The starting design is an 83-residue helical minibinder, modelled against an AbrB family transcriptional regulator from Syntrophoarchaeum. Its first two helices hold a target loop and the helix that follows it.

Target sequence: MIEINRVITKKILEGGKITIPKDIIVRFNIKPNDKLKCETKGHTFIKPVIANNRITIPIEIREILKLKKGDRTDITIISKIEDFDVNLAGLMRSEKKGRKKNKQL

Starting binder: SSEYERAKKEIRSELLIKKEKFKLQMSKLPKNLSERNLRRIKRAIKRKAIEHYKEMFSFMKSSDVEDFVNSVVDGIFPDIIAQ

Predicted starting complex, target first:
């Protein structure tokens, strides 16, 4: 988890999407499929970054808050949760190093 | 709870997508990996996924995330290593 703690005001696009400002994308190295923990008007959500640096406000939250396409809303970007990966080739290379430390009987 | 079931559905869905990425990585490795190396690979996938989903679904008990992720990875791992 990487703390961001930035408030943005954005127009809600089709499908409940909002665009994350590029300066936040670059500063916090936000990549496709990273998840952002966000808050709007007391409602917290976690959503992946999708195409065009966008995230979707969950429809449940939009219905409660009566948010529609074209509305502007304040969103606090709280933190980033990076997508996980495992480099299997790298794992196989490091096994050779660890093998000498195991017992040689 | 319905929140637990939604989280589990999301975990499973994401791990099924990740399965294809791991299959691609496996295709670039030597075909005759030892049983020890295969266990090492499975363990590394489990550990990284558990760390990720514990953070993402912090409302879930750690043991529940661990048990579910381990179960899903065990289920997909034969397909990951199929050559």
């Amino acid at each position: 988890m990487i703390e961001i703690n930035r408030v943005i005001t954005k127009k809600i696009l089709e499908g409940g999407k909002i665009t994350i400002p590029k300066d936040i994308i670059v500063r916090f190295n936000i990549k496709p499929n990273d998840k952002l923990k966000c808050e709007t008007k007391g409602h917290t959500f976690i959503k992946p970054v999708i195409a065009n640096n966008r995230i979707t406000i969950p429809i449940e939250i939009r219905e409660i808050l009566k948010l529609k396409k074209g509305d502007r809303t304040d969103i606090t970007i709280i933190s980033k949760i990076e997508d996980f990966d495992v480099n299997l080739a790298g794992l196989m290379r490091s096994e050779k190093k660890g093998r000498k430390k195991n017992k040689q009987l | 709870s319905s929140e637990y079931e939604r989280a589990k559905k999301e975990i499973r869905s994401e791990l099924l997508i990740k399965k294809e990425k791991f299959k691609l990585q496996m295709s670039k490795l030597p075909k005759n990996l030892s049983e020890r190396n295969l266990r090492r690979i499975k363990r590394a996938i489990k550990r990284k996924a558990i760390e990720h989903y514990k953070e993402m679904f912090s409302f879930m008990k750690s043991s529940d995330v661990e048990d579910f992720v381990n179960s899903v990875v065990d289920g997909i791992f034969p397909d990951i290593i199929a050559q």

The target's Phe84 sits among binder residues Leu15, Lys18, Lys48, Ala49, His52 and Tyr53. To one side, the binder covers the target's hydrophobic Val86, Leu88 and Met92; to the other, it reaches the target's Lys35. All structures and binding effects here come from computation, not experiment.

With K18E/L33F, predicted affinity drops sharply, and no reliable bound structure emerges. In helix 1, Lys18 normally forms a salt bridge with target Asp83 and hydrogen bonds to the backbone of target Phe84, while the binder's loop residue Leu33 only grazes target Met92. Repulsion between glutamate and Asp83 is a plausible cause, though the pair doesn't isolate it. The starting design stays.

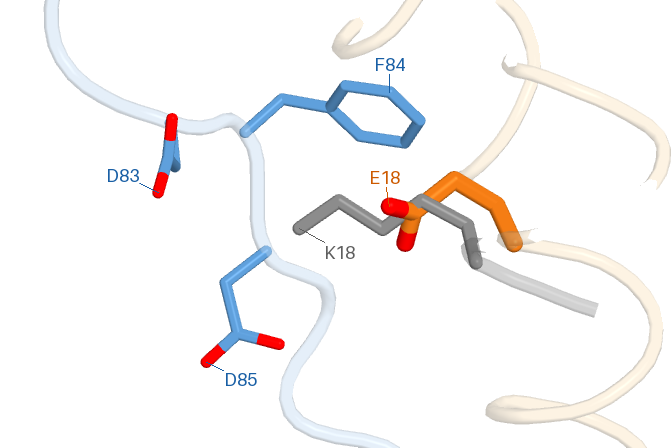
K18E beside target Asp83, Phe84 and Asp85, with the old side chain gray, the new one orange and target residues blue. The close-ups each come from a single predicted structure, whose polar contacts are dashed; only those that persist from model to model count as bonds in the text.

F22W/E55Q seems to enhance affinity in the model, making this variant the current lead. In helix 1, Phe22 lies against target Val86, whereas the larger Trp22 reaches target Phe84. In helix 2, Gln55 keeps the hydrogen bond to the backbone of target Met1 and now leans on target Ile81. Binder Ile45 picks up Val86, while binder His52 loses contact with target Asp83. Better coverage of the target's hydrophobic side chains may explain the gain, and either mutation could contribute.

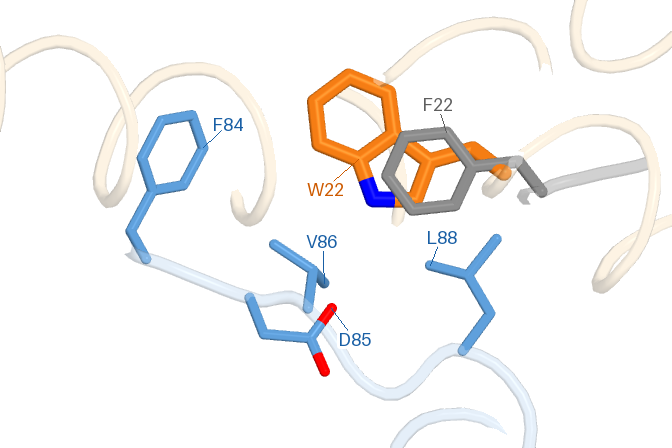
F22W with target Phe84, Asp85, Val86 and Leu88.

Predicted affinity after K46I/G75N is essentially unchanged. Neither position 46 in helix 2 nor position 75 in helix 3 makes a lasting contact with the target, before or after. The pair is not kept.

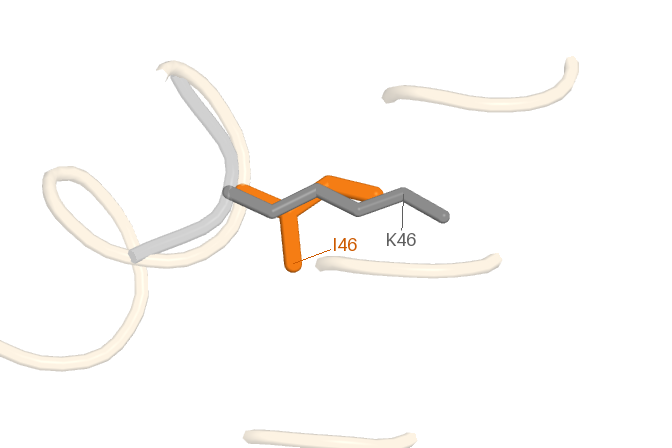
K46I, with no target residue near enough to show.

Under G75N/I76F, modelled binding is better, and both mutations join the current lead. Neither helix 3 position engages the target steadily in either form, so the contacts don't explain this. An effect on the binder's own packing is possible.

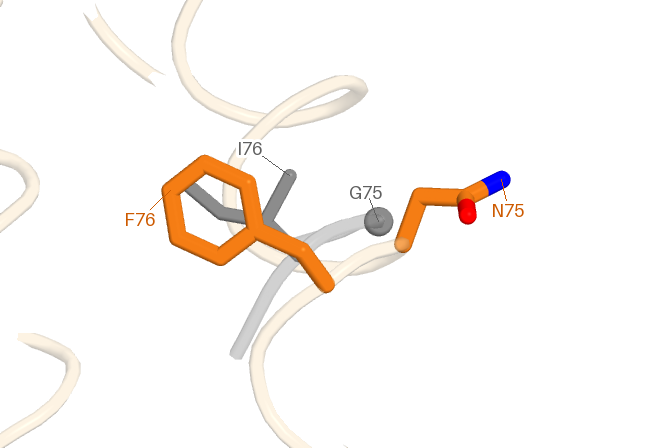
G75N and I76F, with no target residue near enough to show.

Binding-wise, L29R/R40Q is predicted to change little, and it is set aside. Leu29, in the binder's loop, rests on target Ala89, while Arg29 just brushes target Met92. In helix 2, Gln40 gives up arginine's hydrogen bond to the backbone of target Leu91 and its salt bridge with target Glu95. Binder Asn37 takes up contacts with both, which may compensate.

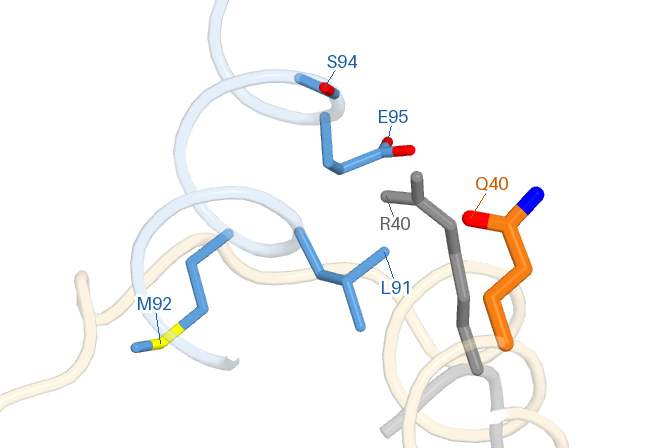
R40Q near target Leu91, Met92 and Glu95.

The computation places I41T/A49Q far below the current lead, with no dependable bound arrangement. In helix 2, Ile41 normally sits against target Leu88 and Met92, and Ala49 against target Phe84. Threonine offers less hydrophobic surface, and glutamine probably crowds the Phe84 ring. Either could be responsible.

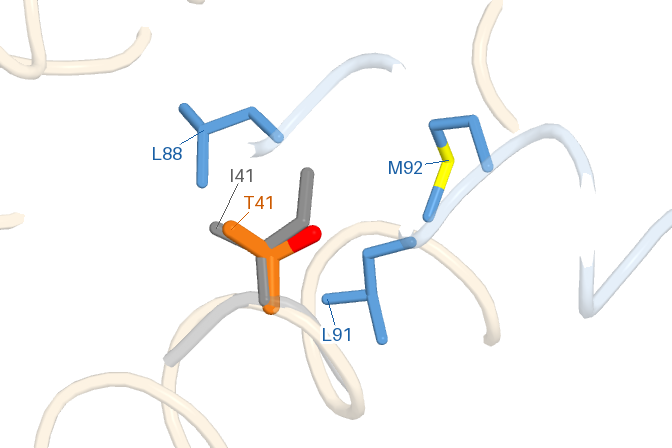
I41T laid onto the earlier design's pose, with target Leu88, Leu91 and Met92.

With N37R, affinity is expected to stay put, so Asn37 remains. Both side chains reach target Met92 from helix 2. Nearby, binder Arg40 loses its hydrogen bond to target Leu91, and binder Trp22 trades a hydrogen bond to target Asp85 for contact with target Leu88, without net benefit.

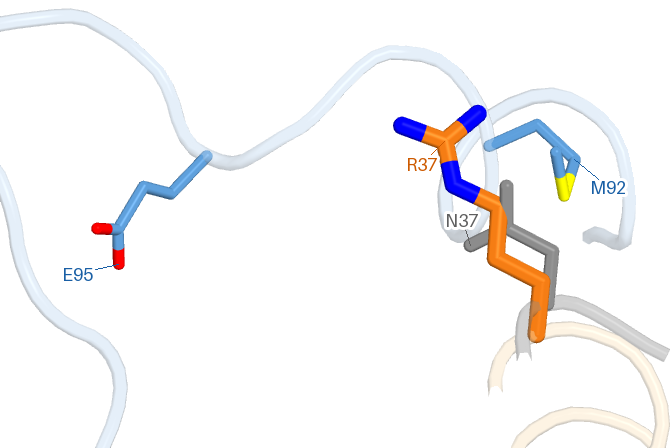
N37R beside target Met92 and Glu95.

R36E seems to leave computed affinity intact and is not adopted. Arg36 in helix 2 forms a salt bridge with target Glu95, whereas glutamate finds no steady partner. That bridge looks dispensable, perhaps because binder Arg40 also pairs with Glu95.

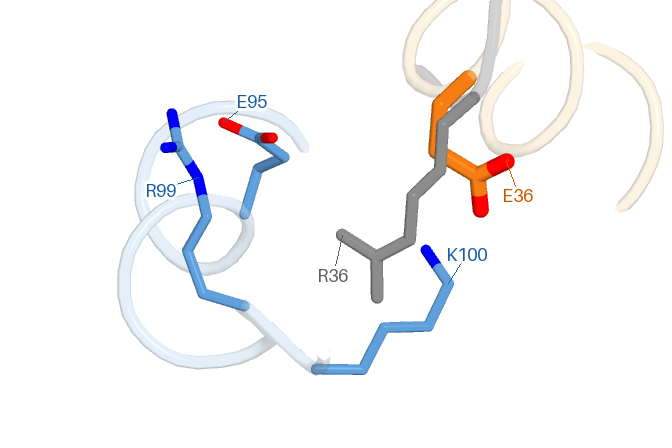
R36E near target Glu95, Arg99 and Lys100.

Predicted affinity after L15A/H52F is greatly reduced, and the pair is dropped. Ala15 in helix 1 loses leucine's light touch on target Phe84. In helix 2, His52 hydrogen bonds to target Lys35 and the backbone of target Glu82; Phe52 contacts a broader patch but makes neither bond. Extra packing may be a poor substitute for those bonds, although L15A could share the blame.

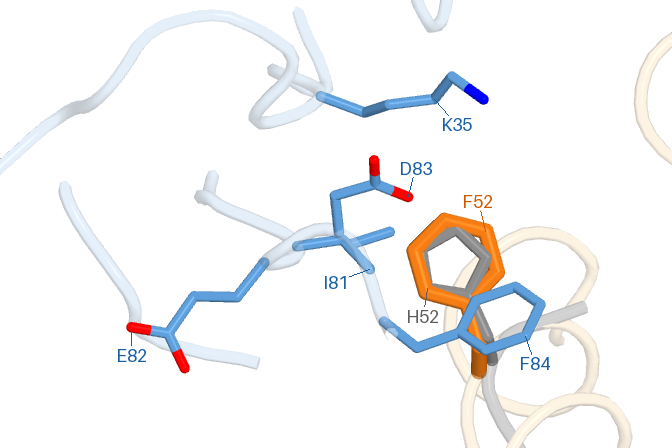
H52F among target Lys35, Glu82, Asp83 and Phe84.

Under M56Q, predicted binding is better. Met56 in helix 2 simply rests against target Lys35. Glutamine keeps that contact, adds a hydrogen bond to the lysine and reaches target Ile46. It is about as long as methionine, but its amide oxygen suits a charged amino group, which likely accounts for the gain. Gln56 joins the current lead.

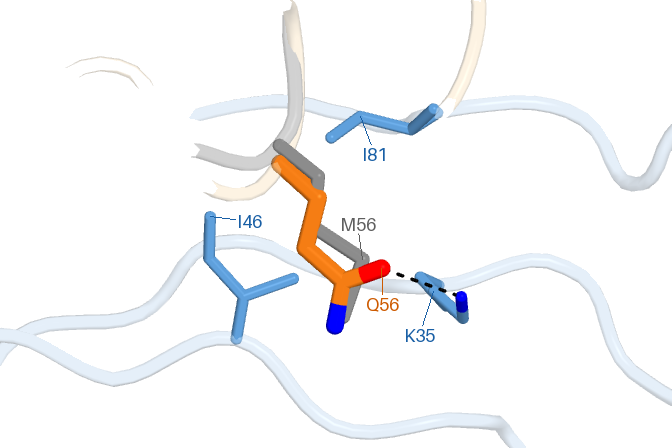
M56Q with target Lys35, Ile46 and Ile81.

Binding-wise, N37S/A49Y is predicted to be badly impaired, with no trustworthy complex, and is discarded. Serine shortens the side chain that meets target Met92, while tyrosine puts a large ring where alanine's methyl meets target Phe84. As with the variant containing A49Q, crowding is a reasonable guess, but a second mutation clouds both cases.

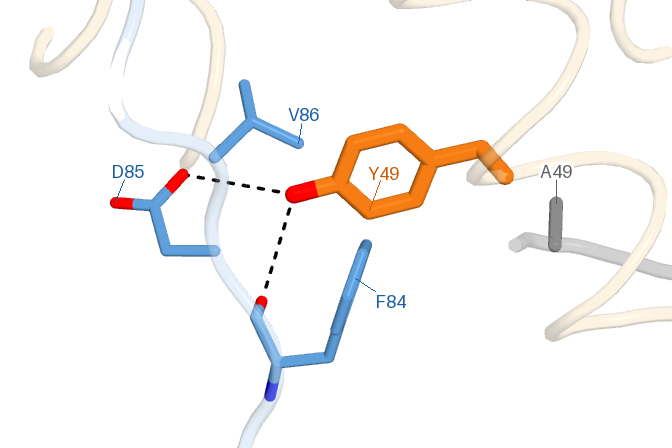
A49Y beside target Phe84, Asp85 and Val86.

Modelling puts R40K/Y53P far below the current lead and cannot place the binder with confidence. Lysine keeps the charge that Arg40 offers target Glu95, and the earlier variant containing R40Q was tolerated. Suspicion therefore falls on Pro53, which removes a tyrosine lying against target Phe84 and, lacking a backbone NH, probably disrupts helix 2.

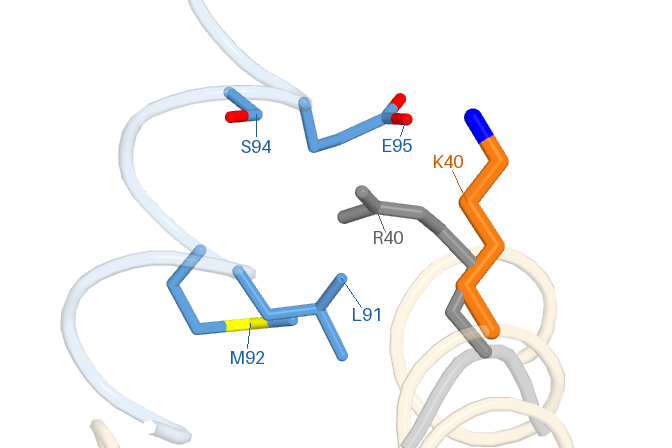
R40K laid onto the earlier design's pose, with target Leu91, Met92 and Glu95.

With H52M, affinity is expected to fall steeply, so His52 stays. Methionine touches target Ile81 and Phe84 but loses the hydrogen bonds to target Lys35 and Glu82. Binder Gln55 also lets go of target Met1 and Ile81. As a lone mutation, this shows that position 52 matters in the model, probably through histidine's polar ring.

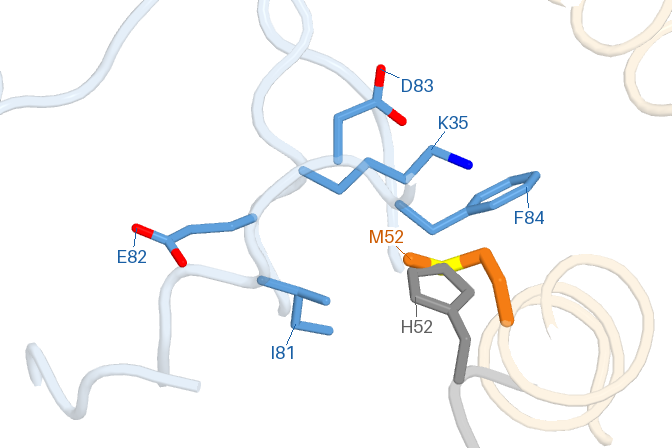
H52M among target Lys35, Ile81, Glu82 and Phe84.

L15A/L29V seems to diminish modelled affinity and is not kept. Ala15 again loses the slight contact with target Phe84, while Val29 retains target Ala89 and adds target Met92. Elsewhere, binder Arg40 loses packing against target Leu91 and Glu95, and binder Lys21 gains a salt bridge with target Asp85. These mixed changes give no clear explanation.

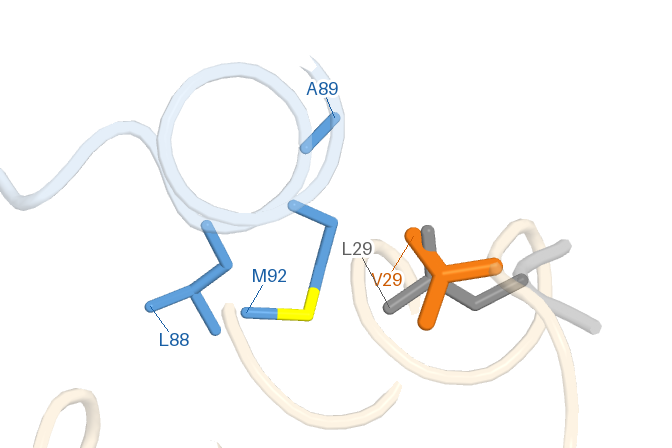
L29V near target Leu88, Ala89 and Met92.

Computed affinity after Q25N is about the same, and Gln25 stays. From helix 1, glutamine hydrogen bonds to the backbone of target Val86 and Leu88, whereas the shorter asparagine only skims Leu88. Binder Arg36 gains contact with target Arg99, but it is unclear why losing those bonds costs so little.

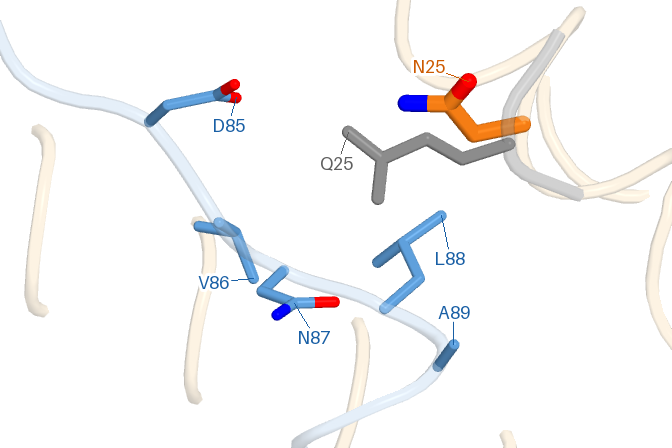
Q25N beside target Val86, Asn87 and Leu88.

Under K18H, predicted binding is much worse, so Lys18 stays. Histidine still touches target Phe84 but loses the bond to its backbone, and the salt bridge with target Asp83 becomes a hydrogen bond. Binder Trp22, Arg36 and Gln55 lose polar contacts too. Shorter and mostly neutral, histidine apparently cannot match lysine's reach and charge.

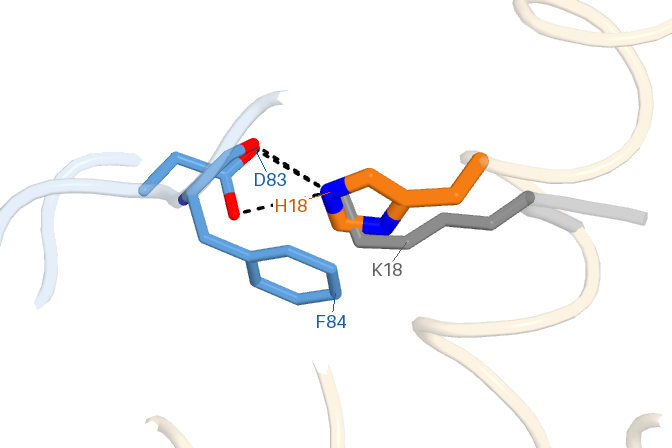
K18H with target Asp83 and Phe84.

Binding-wise, I41L/H52F is severely impaired in the model and is dropped. Leu41 meets the same target residues as isoleucine: Leu88, Leu91 and Met92. Phe52 again lacks the hydrogen bonds to target Lys35 and Glu82, and binder Gln55 disengages. The resemblance to H52M points to position 52, without clearing I41L.

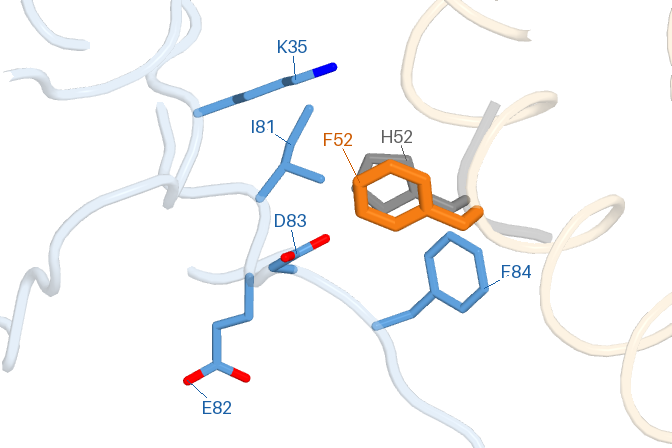
H52F with target Lys35, Ile81, Glu82, Asp83 and Phe84.

The prediction for K18Y/R40L lands far below the current lead. Tyr18 lies along the target loop and hydrogen bonds to its Asp83, but lacks lysine's salt bridge and backbone bond. Leu40 keeps only packing against target Glu95, and binder Ile45 loses target Val86. Losing Lys18 is the likelier cause given K18H, though R40L may add to it.

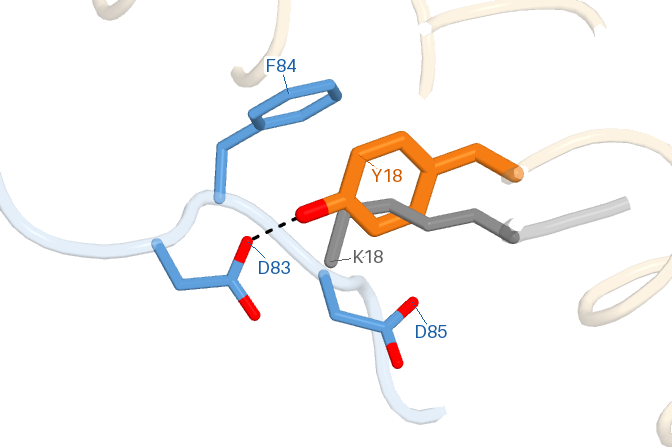
K18Y beside target Asp83, Phe84 and Asp85.

The best design overall carries F22W/E55Q/M56Q/G75N/I76F. It has a confidently modelled interface and is predicted to bind far better than the start.

Final binder: SSEYERAKKEIRSELLIKKEKWKLQMSKLPKNLSERNLRRIKRAIKRKAIEHYKQQFSFMKSSDVEDFVNSVVDNFFPDIIAQ

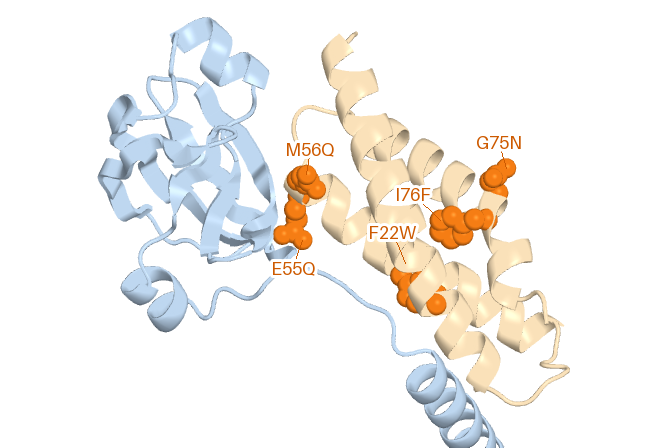
The final complex, with the target pale blue, the binder pale orange and side chains that differ from the start as orange spheres.

The predictions favor a binder that surrounds target Phe84 while satisfying the polar groups beside it. That means lysine at binder position 18 for target Asp83, histidine at 52 for target Lys35 and the Glu82 backbone, and glutamine at 56 for Lys35 as well. Around the Phe84 ring, the favored binder has a small Ala49 and aromatic Trp22 and Tyr53, while its hydrophobic Ile41 covers the target helix. Trp22 with Gln55, and Asn75 with Phe76, are supported only as pairs.

Binder positions 25, 36 and 37 look more forgiving, as do 29 and 40 in the combination L29R/R40Q. The predictions argue against trading the polar contacts of Lys18 or His52 for extra packing. More tentatively, since the evidence comes from paired mutations, avoid bulk at 49, a small polar residue at 41, trimming Leu15 and proline in helix 2.